The binder, a nanobody, covered a patch of a DUF2493 domain-containing protein where one face of a helix lay beside a strand near the end of the chain.

Target sequence: MRILICAGRHYADTKKSRQVLDAYHRLRPVQVLIHGGNQFLGSDIEEWAREIGIDVVRYPPNWQRHGKQAERQRNHFMLTDSHPDVVIALPGGDDTSELVCQARASGISVLTVEN

Starting nanobody: EVQLVESGGGLVQPGGSLRLSCAASGFTFSEYYMSWVRQAPGKGLEWIGTIYPSGGTNYNPSLKSLVTISRDNSKNTLYLQMNSLRAEDTATYYCAASLFNVPPDELEYYFYWGQGTTVTVSS

Predicted starting complex, target first:
């Protein structure tokens, strides 16, 4: 499975994110972890992937080129370029909601986690 | 060892009410999304509804007026209240658990399933 994980920029519950990733991997073996790279969880979820031999693909926003639209432009490119099988959405704000909306509109399955 | 055990099924007359229970063990019940799913004889699985860790609920629109899902985290128990039962509600009723809010048509994302309890609605 190719999974895209997203969360709010300040979402910091690394215990919950690892629990969710471990549970998903047991249900459906993960080969690729995709993420935006601009959240607090970024280094921890990459370490999780490294510990079990999962490939990582990162899509950071280009703030210098796109300014206030950087995350929206990244979300569109990330979804179209990375070919995720599923989006796992941890609690987040407007950027996370926008990504989830685009994923659903593209027919990509979305699994959500509430606070 | 994870277990989900449904109970409270049986024979009930049309128009009657029934409360099903699902006793959970082997995982942290309060962290899981819990759902009820049913299967009528000779038919596929039909999602009934989901109760969130927070206590919020989401129901199948066609069943929303007939059912209420609740949970008691202190007892690790999920409940399904069914009212105004009809013959078409005859089914095996399952509880299921996930760490995700699973979409109604993507039941493969449930981590644990009970064995089911049978409800028969007949005169």
């Amino acid at each position: 499975m190719r999974i895209l994980i997203c969360a709010g920029r300040h979402y910091a519950d690394t215990k919950k994110s690892r629990q969710v990733l471990d549970a998903y991997h047991r249900l459906r073996p993960v080969q690729v972890l995709i993420h935006g790279g601009n959240q607090f969880l970024g280094s921890d979820i990459e370490e999780w992937a490294r510990e079990i031999g999962i490939d990582v693909v990162r899509y950071p926003p280009n703030w210098q080129r796109h300014g206030k639209q950087a995350e929206r432009q990244r979300n569109h490119f990330m979804l179209t370029d990375s070919h995720p099988d599923v989006v796992i959405a941890l609690p987040g704000g407007d950027d996370t909601s926008e990504l989830v909306c685009q994923a659903r509109a593209s027919g990509i399955s979305v699994l959500t986690v509430e606070n | 060892e994870v277990q989900l055990v449904e109970s409270g099924g049986g024979l009930v007359q049309p128009g009657g009410s029934l409360r099903l229970s699902c006793a959970a063990s082997g995982f942290t019940f309060s962290e899981y999304y819990m759902s009820w799913v049913r299967q009528a004889p000779g038919k596929g699985l039909e999602w009934i509804g989901t109760i969130y860790p927070s206590g919020g609920t989401n129901y199948n629109p066609s069943l929303k007026s007939l059912v209420t899902i609740s949970r008691d985290n202190s007892k690790n128990t999920l409940y399904l209240q069914m009212n105004s039962l009809r013959a078409e509600d005859t089914a095996t009723y399952y509880c299921a658990a996930s760490l995700f809010n699973v979409p109604p048509d993507e039941l493969e994302y449930y981590f644990y399933w009970g064995q089911g309890t049978t409800v028969t609605v007949s005169s």

Numbering ran sequentially along each chain, not by an antibody scheme. The target's helix presented Gln19, Val20, Ala23, Tyr24 and Leu27, and its strand presented Leu111, Thr112 and Val113. The binder's CDR3 spanned this largely hydrophobic surface, while CDR1 and CDR2 met polar groups at its edge. All structures and binding outcomes here were predicted, not measured. Each candidate was built on the best design so far, called the working design.

## Candidate 1: Leu99

The binder's CDR3 Leu99, which rested against target Gln19 and Val20, became Lys. This made predicted binding much weaker. Lys99 lay against target Ala23 instead, and binder Glu31 lost its hydrogen bond to Gln19. A charged side chain probably suited this nonpolar part of the helix poorly.

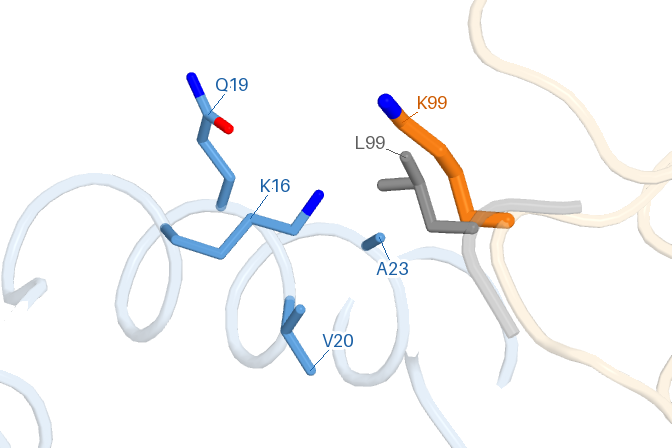
Leu99 to Lys, with the old side chain gray, the new one orange, and target Gln19, Val20 and Ala23 blue. Throughout, dashed lines are the polar contacts of just the one model drawn; the discussion ignores those that don't recur across predictions.

## Candidate 2: Tyr109

Tyr109 to Glu replaced a CDR3 ring that touched target Tyr24 and Leu111. Predicted affinity was flagged as sharply down. No reliable pose emerged, though trading a ring for a carboxylate plausibly cost hydrophobic packing.

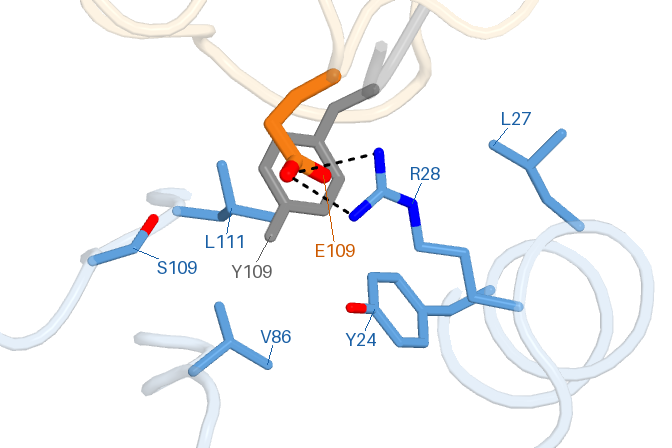
Tyr109 to Glu, with target Tyr24, Arg28 and Leu111.

## Candidate 3: Tyr109

Tyr109 to Trp put a larger ring at the same contact with target Tyr24 and Leu111. The computed verdict was detrimental. Trp kept both partners and added target Val86 and Ser109, so the contacts alone did not explain the loss.

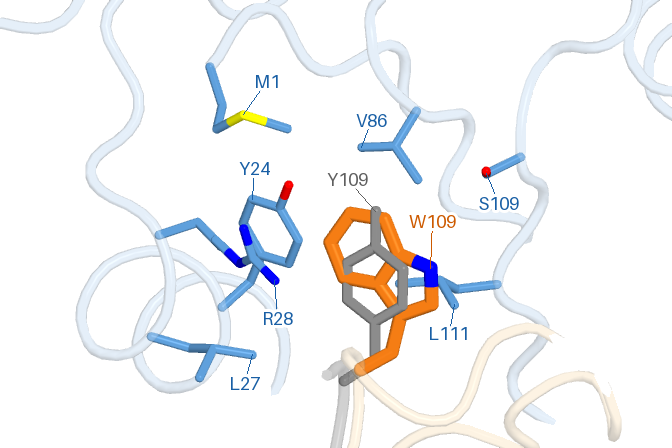
Tyr109 to Trp among target Tyr24, Val86, Ser109 and Leu111.

## Candidate 4: Asn101 and Glu108

Asn101 to Gly came with Glu108 to Asp, both in CDR3. Asn101 had shared a backbone-to-backbone hydrogen bond with target Thr112, while Glu108 only grazed target Leu27 and Arg28. The variant lost a great deal of predicted affinity and could not be placed with confidence. Glycine may have loosened the loop, but neither replacement was tested alone.

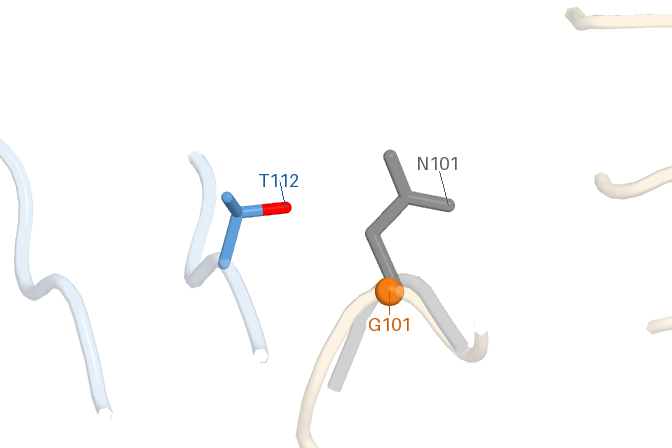
Asn101 to Gly beside target Thr112.

## Candidate 5: Phe100

Phe100 to Arg replaced a CDR3 ring nestled among target Val20, Tyr24, Ile88, Leu111 and Val113. There was reason to expect far weaker binding. The pose was uncertain, but this hydrophobic pocket probably offered little to compensate a buried charge.

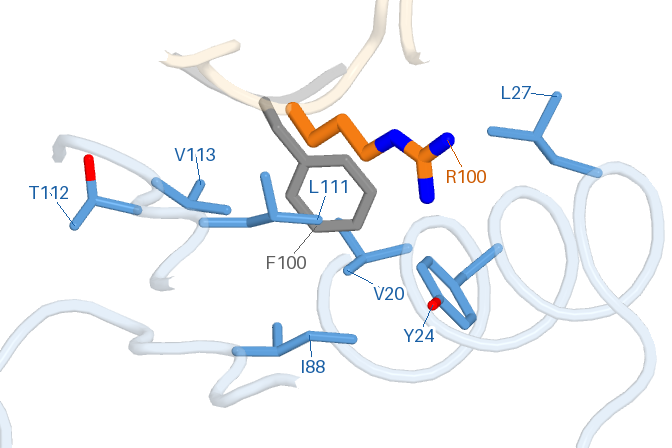
Phe100 to Arg, laid onto the earlier design's pose, with target Val20, Tyr24, Ile88 and Leu111.

## Candidate 6: Tyr52 and Glu106

Tyr52 to Arg in CDR2 accompanied Glu106 to Asp in CDR3. Tyr52 had leaned on target Glu114, and Glu106 had both touched and hydrogen-bonded to target Ser109. Together the replacements made modelled binding weaker. Arg52 formed a salt bridge with Glu114, while Asp106 kept the hydrogen bond but lost the packing. The shorter reach may have mattered, though either replacement could have been responsible.

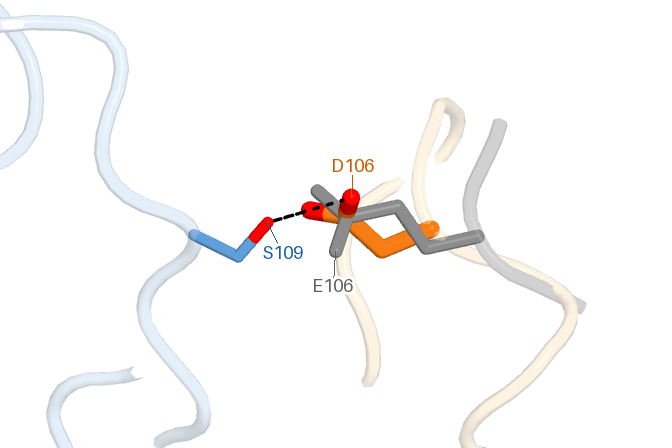
Glu106 to Asp next to target Ser109.

## Candidate 7: Phe100

Phe100 to Trp enlarged the ring held by target Val20, Tyr24, Ile88, Leu111 and Val113. The predicted affinity flag read up, and this became the working design. Trp100 gave up Ile88 and Val113 but reached target Ala23, and binder Tyr109 gained contact with target Val86. The broader indole probably covered the helix face better.

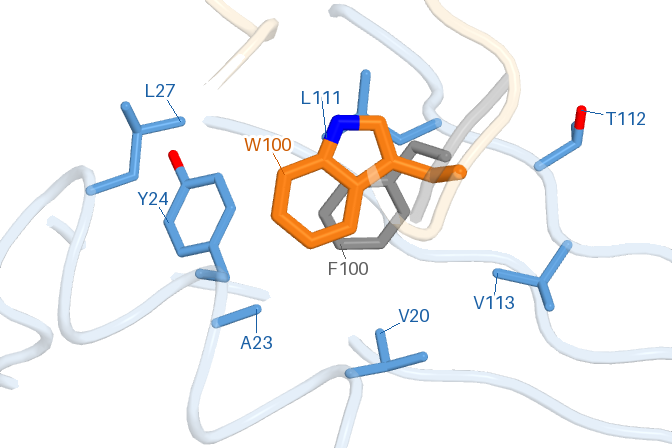
Phe100 to Trp among target Val20, Ala23, Tyr24 and Leu111.

## Candidate 8: Tyr52 and Glu108

Tyr52 to Ser was paired with Glu108 to Gly. Tyr52 lay against target Glu114, and the backbone of Glu108 by now hydrogen-bonded to target Arg28. The computed verdict was beneficial, and both replacements were carried forward. Ser52 hydrogen-bonded to Glu114, while Gly108 only brushed target Leu27 and Arg28. Binder Pro103 gained contact with target Leu111, and binder Tyr109 a hydrogen bond to Arg28. CDR3 may have settled more closely, but neither replacement could be credited alone.

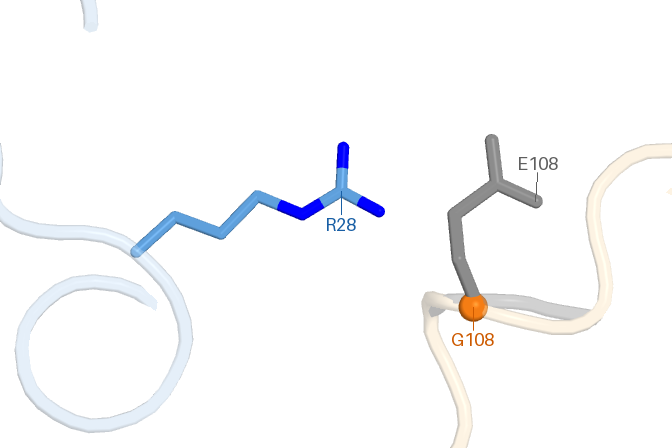
Glu108 to Gly beside target Arg28.

## Candidate 9: Tyr109

Tyr109 to Val removed a side chain that now touched target Tyr24, Arg28, Val86, Ser109 and Leu111 and hydrogen-bonded to Arg28. The variant lost much of its predicted affinity. Val109 scarcely reached the target, and binder Glu106 lost its packing against target Ser109. Valine was hydrophobic but apparently too short.

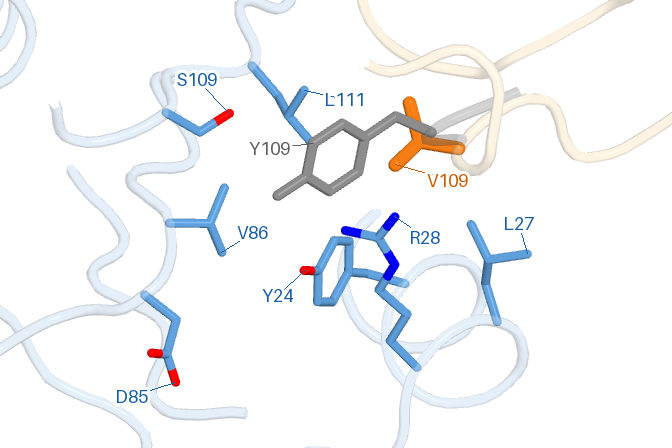
Tyr109 to Val, with target Tyr24, Leu27, Arg28 and Leu111.

## Candidate 10: Tyr109

Tyr109 to Thr put a small polar residue in place of the same ring between target Tyr24, Arg28 and Leu111. Binding was expected to be far weaker. Thr109 rested only on target Leu27, although binder Glu106 gained a salt bridge with Arg28. A hydroxyl on a short side chain seemed no substitute for the ring's surface.

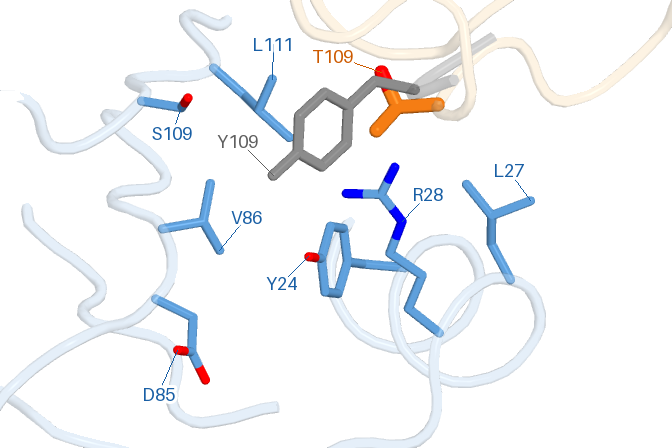
Tyr109 to Thr, with target Tyr24, Leu27, Arg28 and Leu111.

## Candidate 11: Ser54 and Gly108

Ser54 to Asn in CDR2 came with Gly108 to Trp. Ser54 had hydrogen-bonded to target Glu114 through both backbone and side chain, and Gly108 had skimmed target Leu27 and Arg28. The pair made predicted binding weaker. Asn54 bonded to Glu114 and the backbone of target Asn115, while Trp108 hardly engaged. Binder Leu99, Pro103 and Tyr109 each lost an interaction, suggesting that one or both replacements had shifted CDR3.

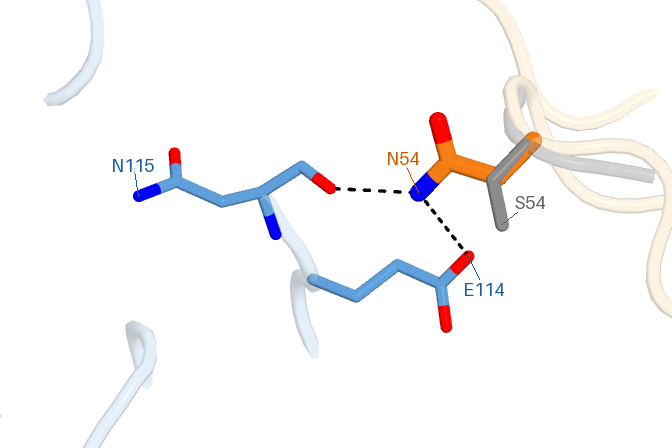
Ser54 to Asn near target Glu114 and Asn115.

## Candidate 12: Ser54 and Leu99

Ser54 to Asn was combined with Leu99 to Ile, altering the residues that met target Glu114 and target Gln19 and Val20, respectively. Predicted affinity was flagged down. Ile99 kept both helix contacts, whereas Asn54 traded the Glu114 bonds for one to the backbone of target Asn115. That trade was a possible cause, though isoleucine's different branching could also have contributed.

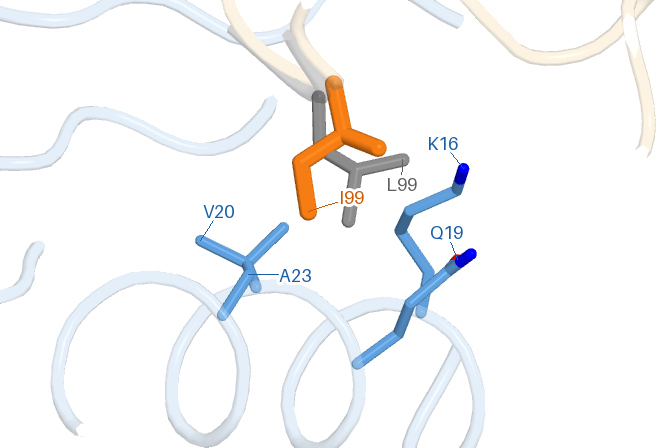
Leu99 to Ile against target Gln19 and Val20.

## Candidate 13: Phe111

Phe111 to Leu changed a CDR3 residue that at this stage rested on target Ala23 alone. The prediction came out beneficial, and the replacement joined the working design. Binder Leu111 touched both Ala23 and target Leu27, recovering a contact Phe had made at the start. The smaller aliphatic side chain probably fitted more easily between these successive helix turns.

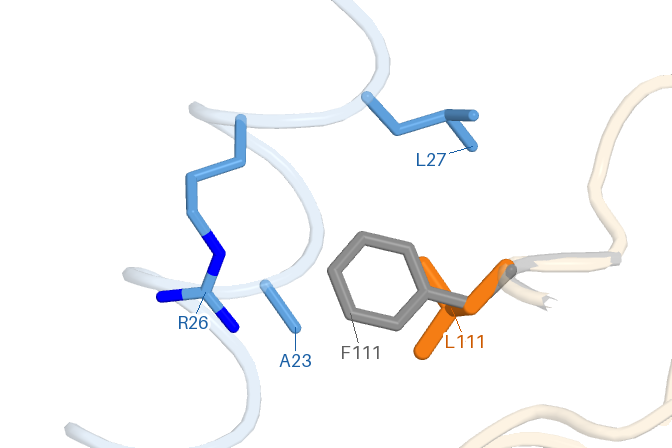
Phe111 to Leu beside target Ala23, Arg26 and Leu27.

## Candidate 14: Tyr109

Tyr109 to Phe removed the hydroxyl from the side chain that hydrogen-bonded to target Arg28. The variant kept about the same predicted affinity, and the working design retained Tyr. Phe109 still lay against target Tyr24, Arg28, Val86, Ser109 and Leu111, implying that the ring mattered more than the hydrogen bond.

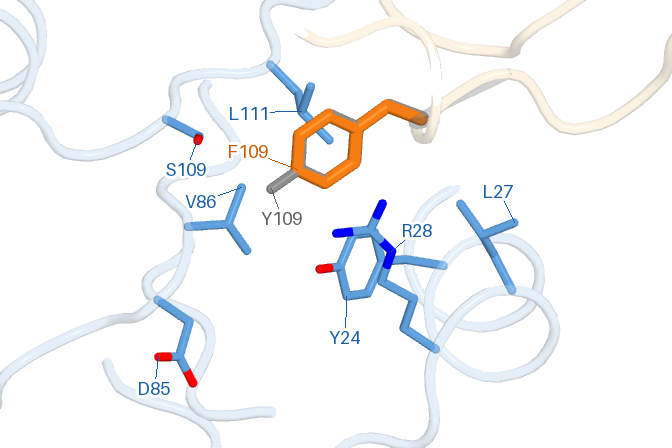
Tyr109 to Phe among target Tyr24, Arg28, Val86, Ser109 and Leu111.

## Candidate 15: Trp100

Trp100 to Phe restored the original residue where the indole touched target Val20, Ala23, Tyr24 and Leu111. There was reason to expect much weaker binding. Phe regained target Ile88 but lost Ala23, and binder Leu99, Glu106 and Gly108 each lost an interaction. The larger ring appeared to support the seating of the surrounding loop.

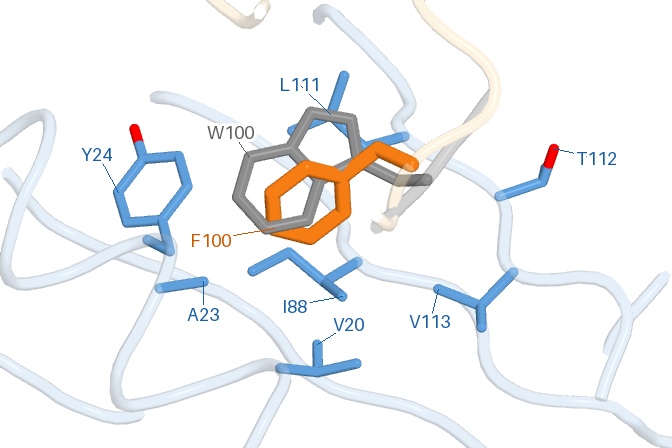
Trp100 to Phe, with target Val20, Ala23, Tyr24, Ile88 and Leu111.

## Candidate 16: Leu99

Leu99 to Ser shortened the side chain lying on target Gln19 and Val20. It made modelled binding weaker. Ser99 had only glancing contacts, and binder Glu31 lost its hydrogen bond to Gln19. Serine was probably too small and polar to cover this part of the helix.

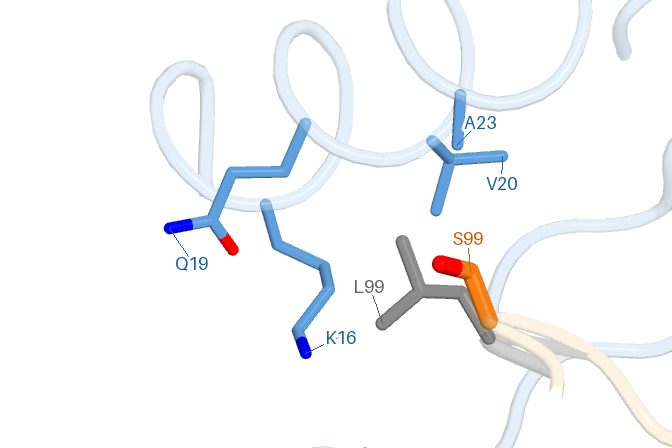
Leu99 to Ser near target Gln19, Val20 and Ala23.

## Candidate 17: Tyr33 and Leu99

Tyr33 to Ser in CDR1 accompanied Leu99 to Phe. Tyr33 had hydrogen-bonded to the backbone of target Glu114, and Leu99 had covered target Gln19 and Val20. The predicted affinity flag read down. Phe99 added target Ala23, and binder Glu31 and Asn101 gained hydrogen bonds, but Ser33 made no lasting contact and binder Glu106 lost its packing. Losing tyrosine's reach may have outweighed the gains, although the replacements were not separated.

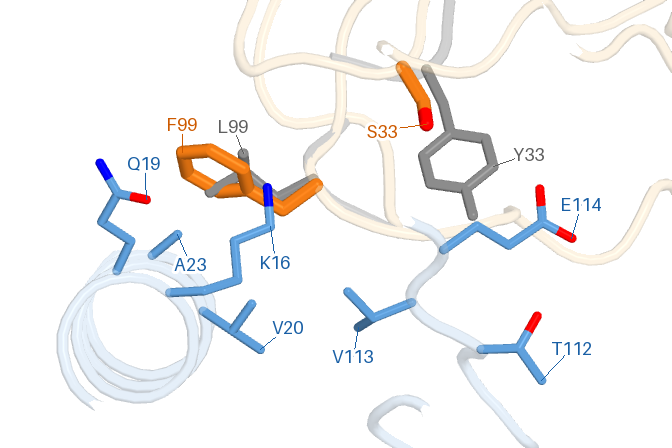
Leu99 to Phe and Tyr33 to Ser, with target Gln19, Val20, Ala23 and Glu114.

## Candidate 18: Tyr109

Tyr109 to Val was repeated, now with Leu111 in the binder, again removing the ring from target Tyr24, Arg28, Val86, Ser109 and Leu111. The computed verdict was detrimental. Val109 made only marginal contact, and binder Gly108 lost a backbone hydrogen bond it had acquired with Arg28. As before, valine seemed unable to span the site.

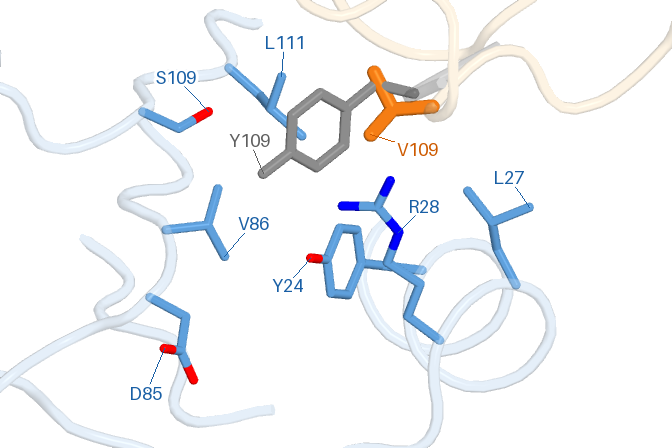
Tyr109 to Val near target Tyr24, Leu27, Arg28 and Leu111.

## Candidate 19: Leu99 and Asn101

Leu99 to Asp and Asn101 to Lys placed charges at the binder's contact with target Gln19 and Val20 and at its backbone link to target Thr112. The variant lost heavily in predicted affinity. It adopted a different pose, with salt bridges from Asp99 to target Arg58 and from Lys101 to target Asp81. These new pairings probably reflected displacement from the original site, which either replacement could have caused.

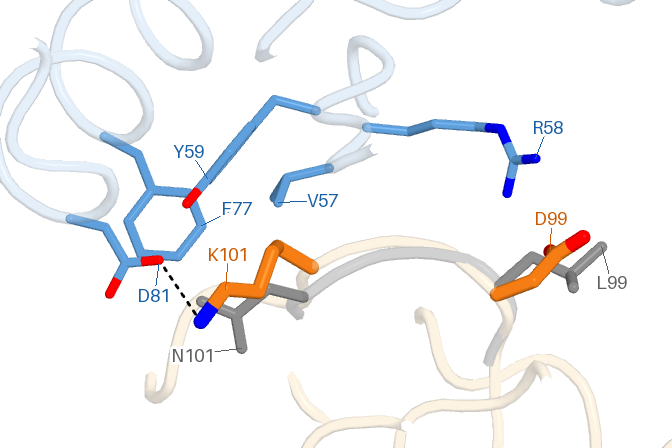
Asn101 to Lys and Leu99 to Asp, with the old binder laid onto the new pose beside target Val57, Arg58, Tyr59, Phe77 and Asp81.

## The final design

Candidate 13 was the best overall, carrying Tyr52 to Ser, Phe100 to Trp, Glu108 to Gly and Phe111 to Leu. It was predicted to bind far better than the starting nanobody, and its interface was modelled with confidence.

Final sequence: EVQLVESGGGLVQPGGSLRLSCAASGFTFSEYYMSWVRQAPGKGLEWIGTISPSGGTNYNPSLKSLVTISRDNSKNTLYLQMNSLRAEDTATYYCAASLWNVPPDELGYYLYWGQGTTVTVSS

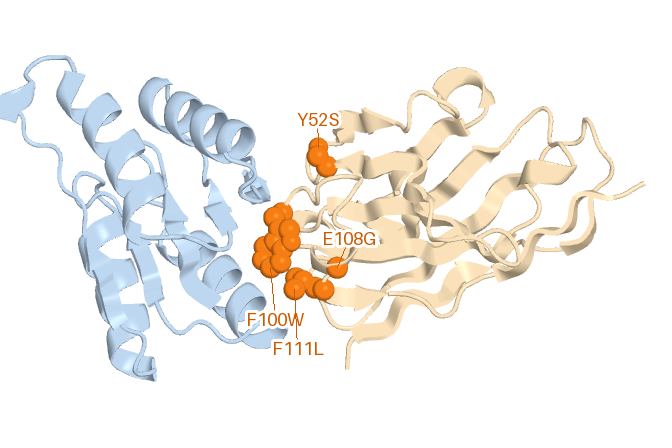
The whole final complex, with the target pale blue, the binder pale orange and the side chains that differ from the start as orange spheres.

## What the predictions favored

The predictions favored a hydrophobic CDR3 fitted across the target's helix and strand. Binder position 100 did best with Trp, against target Val20, Ala23, Tyr24 and Leu111. Position 109 called for a single aromatic ring, with Tyr and Phe about equal and Trp, Val, Thr and Glu all poorer. Leucine was preferred at binder position 99, over target Gln19 and Val20, and at binder position 111, over target Ala23 and Leu27.

Around this core, the favored design kept hydrogen bonds from binder Glu31, Tyr33, Asn101 and Glu106 to target Gln19, Glu114, Thr112 and Ser109, respectively, though their individual worth was not isolated. Small residues at binder positions 52 and 108 were favored as a pair.

The predictions argued against charges at binder positions 99, 100 and 109, and against shrinking those side chains until they no longer covered their sites. Extra contacts or salt bridges did not reliably improve predicted binding, which appeared to depend most on nonpolar side chains of suitable size and shape.